User: What surface of the target does this nanobody cover?

Advisor: It covers a mostly helical face, along with neighbouring strand and loop residues, where hydrophobic side chains lie among polar and charged ones. The target is a histidine kinase-, DNA gyrase B-, and HSP90-like ATPase from Clostridium polyendosporum, possibly just one domain of it. Structures and outcomes here are computed, not measured, with each swap judged by how a structure predictor rates the interface.

User: These are the sequences, numbered sequentially rather than by an antibody scheme.

Target: MQGTFFTQHLNDDIVSVVENIVLSVADYVESKGISITFDIEIEEKVMAFDLDAMERIILNLLSNSIKFTSSGGSIEVNIYNKVNSIVIIEFSDIYN

Starting nanobody: QVQLQESGGGLVQAGGSLRLSCAASGSDSSGFNWGWYRQAPGKQREFVAISTVVRTYYAGSVKGRFTISRDNAKNTVYLQMNSLEPEDTAVYYCNVIHQLEDYWGQGTQVTVSA

Predicted starting complex, target first:
């Protein structure tokens, strides 16, 4: 059965879910001397997505950012819409 | 070093209830993101319920029937499973995300007979 998208996805506001996942680990990231900021251009986008996969991707990106961002730096989480209705979630390291 | 031990699985008739527990050792659990996952024979592991320090999520197939809850004083998470169906038969795994690290228990078998 090729039914992974029927058994593993969440139908929810992806903007809120991404924000909440990042916030759920924010205390640890900030304990490393790295601040987190959000730049969210869209207020909400209800869609189907694989929550487990999304969570794992976000955690991997944050873990990598900690390795390469100096203490005193920041991580910006950008969420925006492209012209083809594609939602982009972007993590950017910002120097101080 | 987080170590996880599931308990509470067993055999139950359809329509019945079970409560799973997962106890953590090796760290204070107040900052844990807890998860319950399950895997039936021949299928991929799927999420069942996730409780972060911010919000709780449920798979659509269990929403309204299962409830995740946590007791930080006992370093324990629970999964209350009501209105069980044969399709809920699986090995259930406890998961913790702590300090961006992933920890898994060994699993507990739940079998729901018709």
């Amino acid at each position: 059965m090729q039914g992974t998208f029927f058994t593993q996805h969440l139908n929810d506001d992806i903007v809120s879910v991404v924000e909440n996942i990042v916030l759920s680990v924010a205390d640890y990231v900030e304990s490393k001397g790295i601040s987190i900021t959000f730049d969210i251009e869209i207020e909400e986008k209800v869609m189907a997505f694989d929550l487990d996969a999304m969570e794992r991707i976000i955690l991997n990106l944050l873990s990598n950012s900690i390795k390469f961002t100096s203490s005193g730096g920041s991580i910006e989480v950008n969420i925006y819409n492209k012209v083809n209705s594609i939602v982009i979630i972007e993590f950017s390291d910002i120097y101080n | 070093q987080v170590q996880l031990q599931e308990s509470g699985g067993g055999l139950v008739q359809a329509g019945g209830s079970l409560r799973l527990s997962c106890a953590a050792s090796g760290s204070d659990s107040s900052g844990f993101n807890w998860g319950w996952y399950r895997q039936a024979p021949g299928k991929q592991r799927e999420f069942v319920a996730i409780s972060t320090v911010v919000r709780t999520y449920y798979a659509g197939s269990v929403k309204g029937r299962f409830t995740i809850s946590r007791d930080n004083a006992k370093n324990t998470v629970y999964l209350q499973m009501n209105s069980l169906e044969p399709e809920d038969t699986a090995v259930y795994y406890c998961n913790v995300i702590h300090q961006l690290e992933d920890y898994w228990g060994q699993g507990t078998q739940v079998t729901v007979s018709a």

Each design puts swaps into the template, the best nanobody so far. What happens with V53L and Y57F?

Advisor: The pair is predicted to destabilize the complex greatly, so the start remains the template. In CDR2, V53 rests on target S24, while Y57 lies against target L10, V17 and L51. Leucine adds bulk and phenylalanine removes a hydroxyl, but the variant has no reliable pose to show which matters.

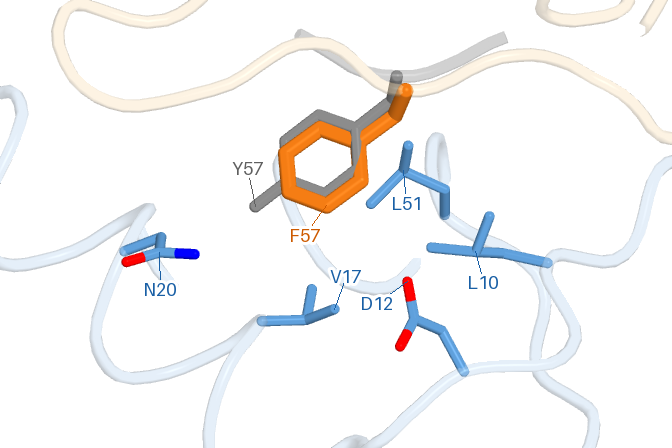
Y57F is shown near target L10, V17 and L51, with the old side chain gray, the new one orange and target residues blue. Each close-up shows one of several predicted models, with close polar atoms joined by dashes; only those that persist from model to model count as bonds in the text.

User: What about I50R with I97V?

Advisor: This design is expected to be a stronger binder and becomes the template. In CDR2, I50 lay against target L51, whereas arginine reaches target E55 and forms a salt bridge. In CDR3, the smaller V97 keeps target L59 but lets go of E55. Binder Y37 also loses its hydrogen bond to target R56. Giving an acidic residue a positive partner plausibly helps, though the swaps are not separated.

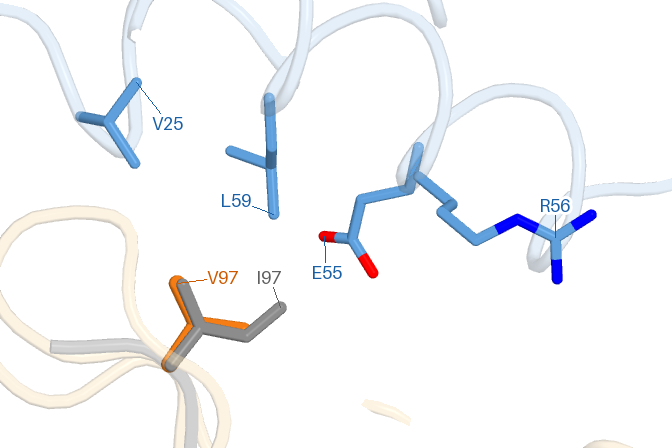
I97V is shown with target V25, E55, R56 and L59.

User: How do V54A and Y57F fare?

Advisor: They make the nanobody far less likely to bind, by the model, and are dropped. Binder V54 covered target N20, L23 and S24, which alanine is probably too short to do. No dependable pose emerges. Y57F recurs from the first design, casting suspicion on losing the hydroxyl, but it never appears alone.

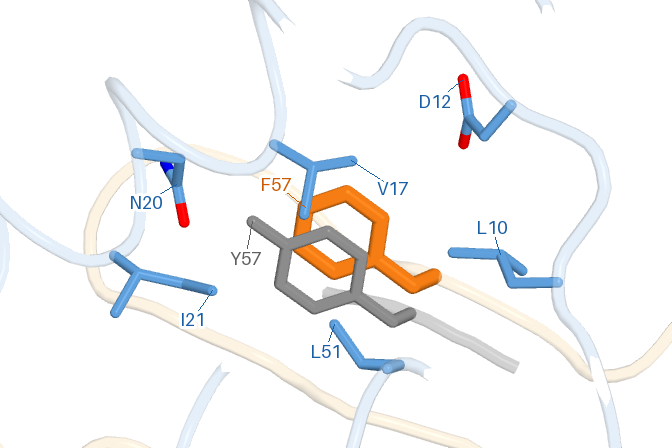
Y57F is shown among target L10, D12, V17, N20, I21 and L51.

User: And G31N, T52I and L100F together?

Advisor: They are predicted to stabilize the complex, and all enter the template. In CDR3, F100 keeps leucine's contacts with target V25, Y28, L62 and S63 and adds L59 and I66, suggesting that a broad ring fills this hydrophobic patch better. In CDR2, T52 lay on target S24, while I52 sits against N20 and I21, with a backbone hydrogen bond to N20. In CDR1, N31 grazes target S24 and D27, where glycine had no lasting contact. The credit cannot be divided.

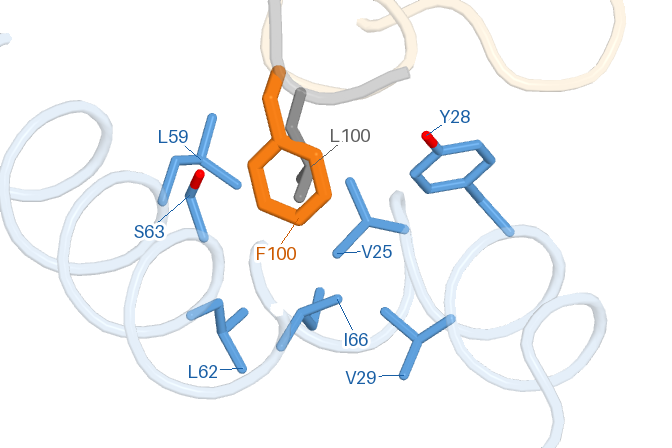
L100F is shown with target V25, Y28, L59, L62, S63 and I66.

User: What do I52T, R55G and F100L do?

Advisor: They are expected to hurt, and the template stays. Threonine gives up target N20 and I21 and only brushes S24, while leucine loses target L59 and I66. In CDR2, R55 had hydrogen-bonded to target S16 and leaned on N20, and glycine replaces neither contact. The pose also shifts, perhaps because several supports go at once.

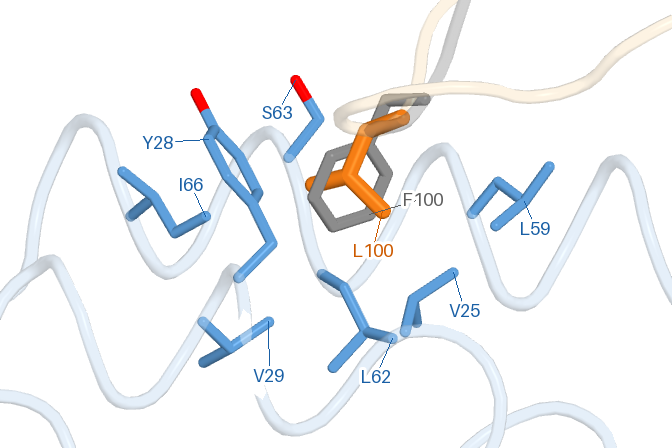
F100L is shown beside target V25, Y28, L59, L62 and I66.

User: How about I52V with R55L?

Advisor: That design is inferior by the score and is set aside. V52 still meets target N20 and I21, but without the backbone hydrogen bond. L55 lies against target S16 and N20, yet its side chain cannot hydrogen-bond as arginine's did. Binder Y57 also loses a hydrogen bond to N20. Packing alone seems a poor substitute on this polar stretch.

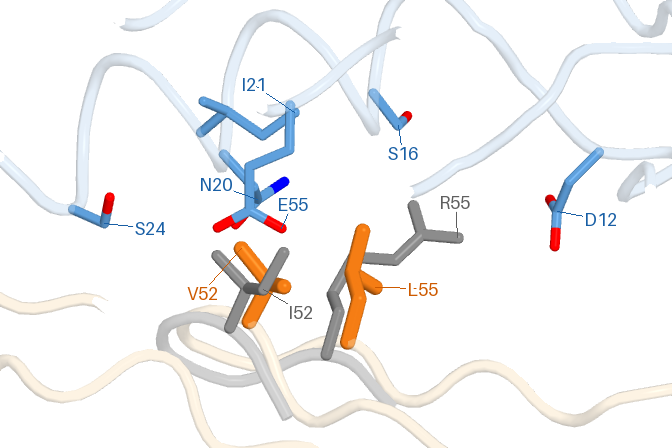
I52V and R55L are shown with target S16, N20 and I21.

User: What comes of R55N and A59R?

Advisor: A weaker binder is expected, so neither is kept. N55 preserves arginine's hydrogen bond to target S16 and its contact with N20, and binder position 59 only skims target Q8 either way. Binder I52 does lose its backbone hydrogen bond to N20, but the swapped residues' own contacts do not explain the decline.

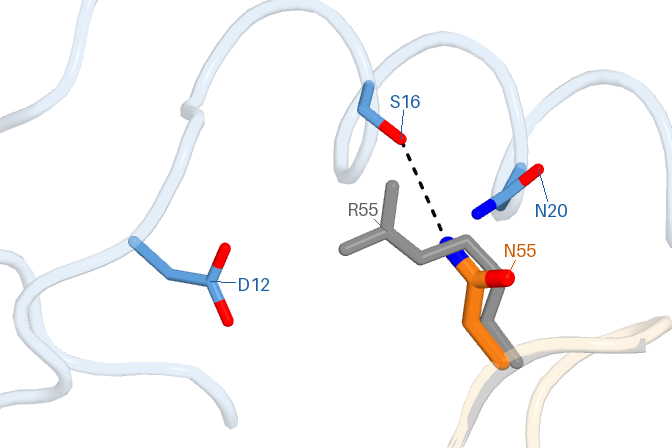
R55N is shown with target D12, S16 and N20.

User: And R55V with F100L?

Advisor: These are predicted to destabilize the complex, leaving the template as it is. Valine loses the hydrogen bond to target S16 and hardly reaches N20, and leucine again falls short of target L59 and I66. Binder I52 and V53 also lose interactions with N20. Either smaller side chain could be responsible.

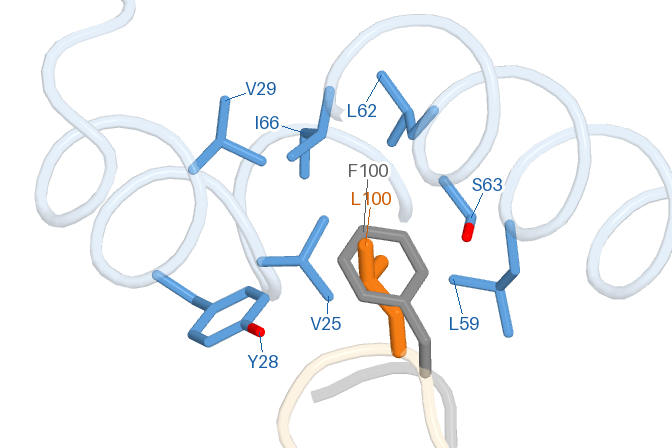
F100L is shown against target V25, Y28, L59, L62, S63 and I66.

User: What is the effect of N31K, I52Y and Y58T?

Advisor: The design is about level by the score, and the template is retained. K31 turns a glancing contact into a salt bridge with target D27. Y52 keeps target N20 and I21, reaches L51 and hydrogen-bonds to E55, but lacks the backbone bond to N20. Binder position 58 stays at the fringe of target L10. Meanwhile, binder N33 loses its hydrogen bond to E55, so gains and losses may cancel.

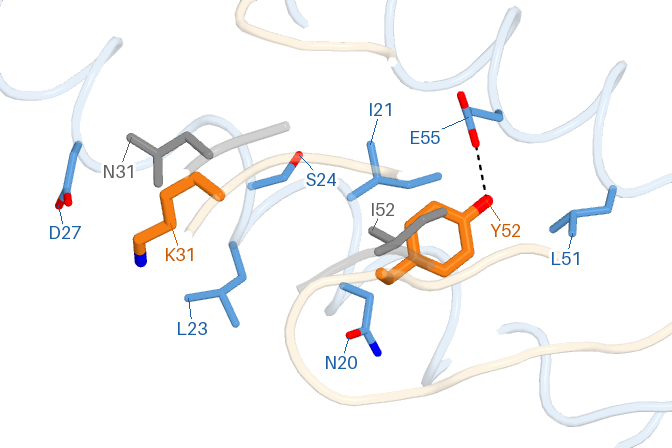
I52Y and N31K are shown with target N20, I21, D27, L51 and E55.

User: What about N33Q and F100N?

Advisor: They are expected to hurt badly and are discarded. In CDR1, N33 hydrogen-bonded to target S24 and E55, and glutamine carries the same amide on a longer arm. N100 offers a small polar group to the largely hydrophobic patch that phenylalanine covered. That mismatch is a plausible cause, but the model finds no trustworthy pose to confirm it.

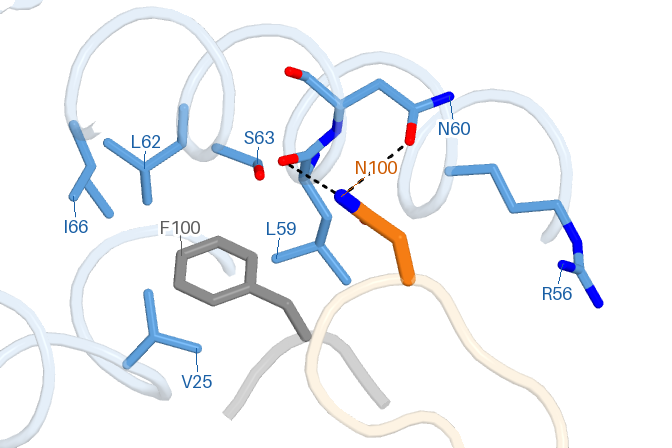
F100N is shown near target V25, L59, N60, L62 and I66.

User: How does N33M with V97I turn out?

Advisor: This nanobody is more likely to bind, by the model, and takes over as the template. M33 trades hydrogen bonds for packing against target I21, S24 and E55, which may suit a flexible, nonpolar chain. I97, the starting residue, settles on target L59, which valine was by now only grazing. Elsewhere, binder N31 gains a hydrogen bond to target D27 and framework F47 engages target Q8 and L10, though binder I52 and Y57 lose hydrogen bonds to N20. Either swap could drive the gain.

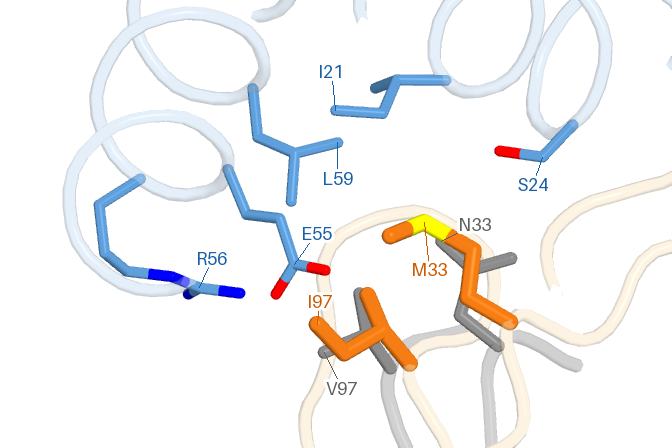
N33M and V97I are shown with target I21, S24, E55 and L59.

User: What happens with R50W and Y57W?

Advisor: A much weaker binder is expected, and the template holds. Tryptophan cannot reproduce R50's salt bridge with target E55. Binder Y57 now fits against target L10, D12, V17 and L51 and hydrogen-bonds to S16. Both binder positions border L51, so the large rings may crowd that spot, though without a credible pose this is conjecture.

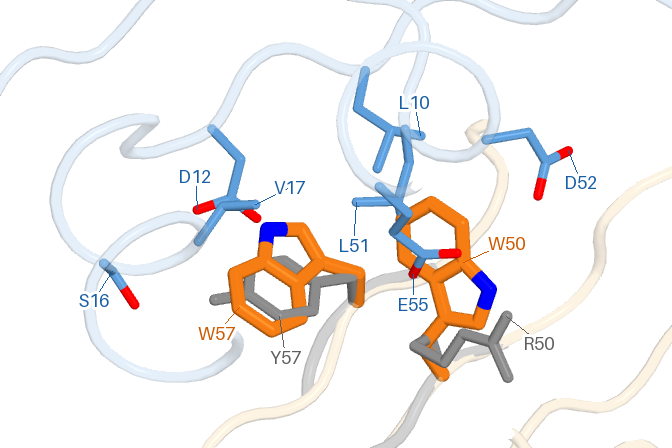
Y57W and R50W, laid onto the earlier design's pose, are shown with target L10, S16, V17, L51 and E55.

User: And M33N, I52T and F100L?

Advisor: The result is far inferior by the score and is not carried forward. Each swap restores a starting residue. N33 hydrogen-bonds to target S24 but leaves I21 and E55, T52 makes no lasting contact, and L100 misses target L59 and I66. Binder N31 and F47 lose contacts too. Since R50 remains, this suggests that it needs the surrounding hydrophobic packing to support a good interface.

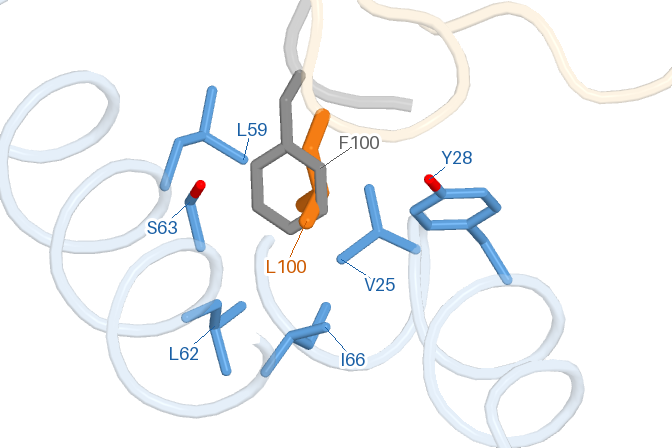
F100L is shown with target V25, Y28, L59, L62, S63 and I66.

User: What do V53A and R55F bring?

Advisor: They are predicted to destabilize the complex severely, so both are left out. V53 lay across target N20, L23 and S24, while alanine holds none of them steadily. F55 still leans on N20 but forfeits the salt bridge that R55 makes with target D12 in this template, along with the hydrogen bond to S16. Lost packing and lost charge pairing may both contribute.

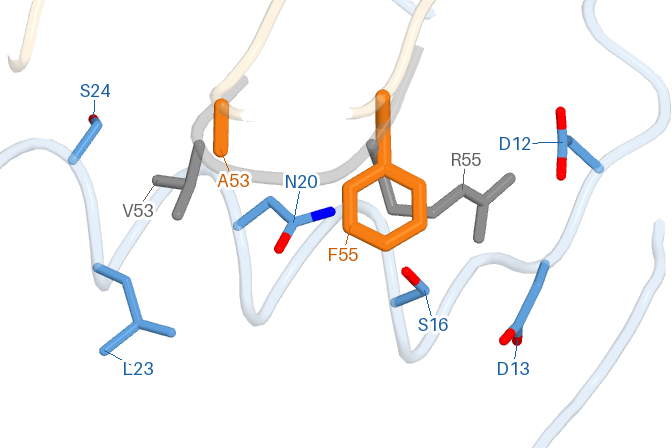
R55F and V53A are shown with target D12, S16, N20, L23 and S24.

User: How about R55D, A59Q and F100Y?

Advisor: Binding becomes much less likely, by the model, and the template is unchanged. Aspartate puts a negative charge where arginine paired with target D12, inviting repulsion. Tyrosine brings a hydroxyl to phenylalanine's hydrophobic patch, and binder A59 had only brushed target Q8 and L10. No convincing pose is found, so these explanations stay tentative.

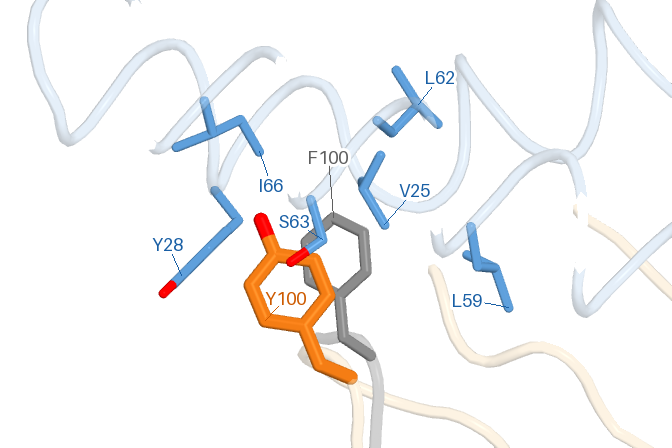
F100Y, laid onto the earlier design's pose, is shown with target V25, Y28, L59, L62 and I66.

User: What about T56N, Q99F and F100Q?

Advisor: Together they are expected to hurt and are not adopted. N56 loses threonine's faint contact with target D12. In CDR3, F99 keeps target Y28 and adds V25, but Q100 abandons the hydrophobic residues, touching target S63 and hydrogen-bonding to N60. Framework contacts with target F5, F6 and L10 also disappear. A ring one position over apparently does not make up for these losses.

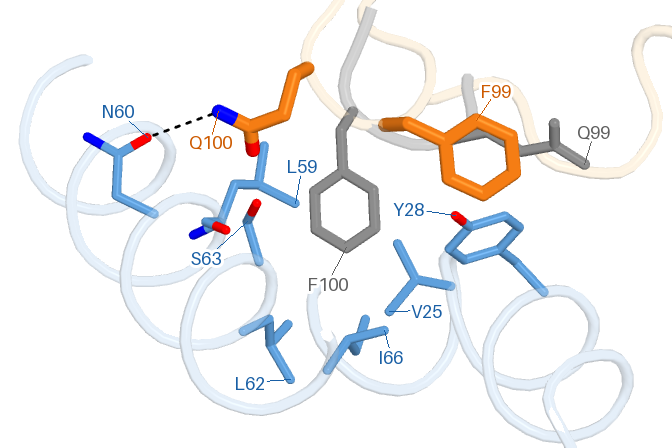
F100Q and Q99F are shown with target V25, Y28, N60 and S63.

User: Which design is best overall?

Advisor: The template formed by N33M and V97I is far superior to the start by the score, with a confidently modelled interface. Its net swaps are G31N, N33M, I50R, T52I and L100F.

Final nanobody: QVQLQESGGGLVQAGGSLRLSCAASGSDSSNFMWGWYRQAPGKQREFVARSIVVRTYYAGSVKGRFTISRDNAKNTVYLQMNSLEPEDTAVYYCNVIHQFEDYWGQGTQVTVSA

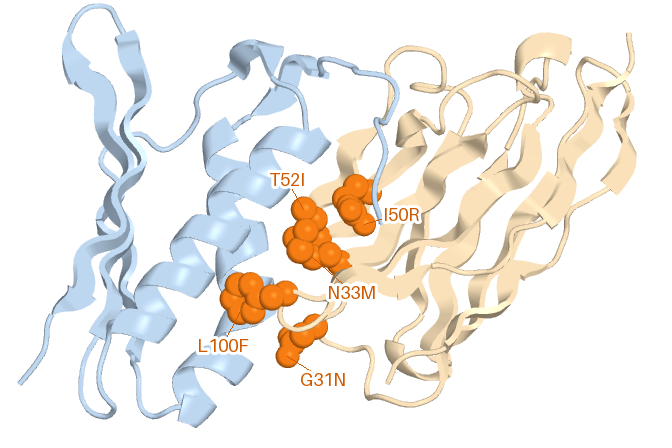
The whole final complex has the target in pale blue, the binder in pale orange and side chains that differ from the start as orange spheres.

User: What does this target want from a binder?

Advisor: The predictions favor hydrophobic packing on the helices, combined with matched charges, although the swaps always come in groups. Binder position 100 suits phenylalanine, spanning target V25, Y28, L59, L62 and I66, with I97 beside it on L59. Binder M33 and I52 cover target I21, and V53 lies over N20, L23 and S24.

The favored salt bridges join binder R50 to target E55, R55 to target D12, and the never-varied D102 to target R56. Binder Y57 supplies a ring for target L10, V17 and L51 and a hydrogen bond to S16, while the framework covers target F5 and F6.

The predictions argue against smaller or more polar residues at binder position 100, shrinking position 52, and replacing R50, V53, R55 or Y57, especially with an acid facing target D12.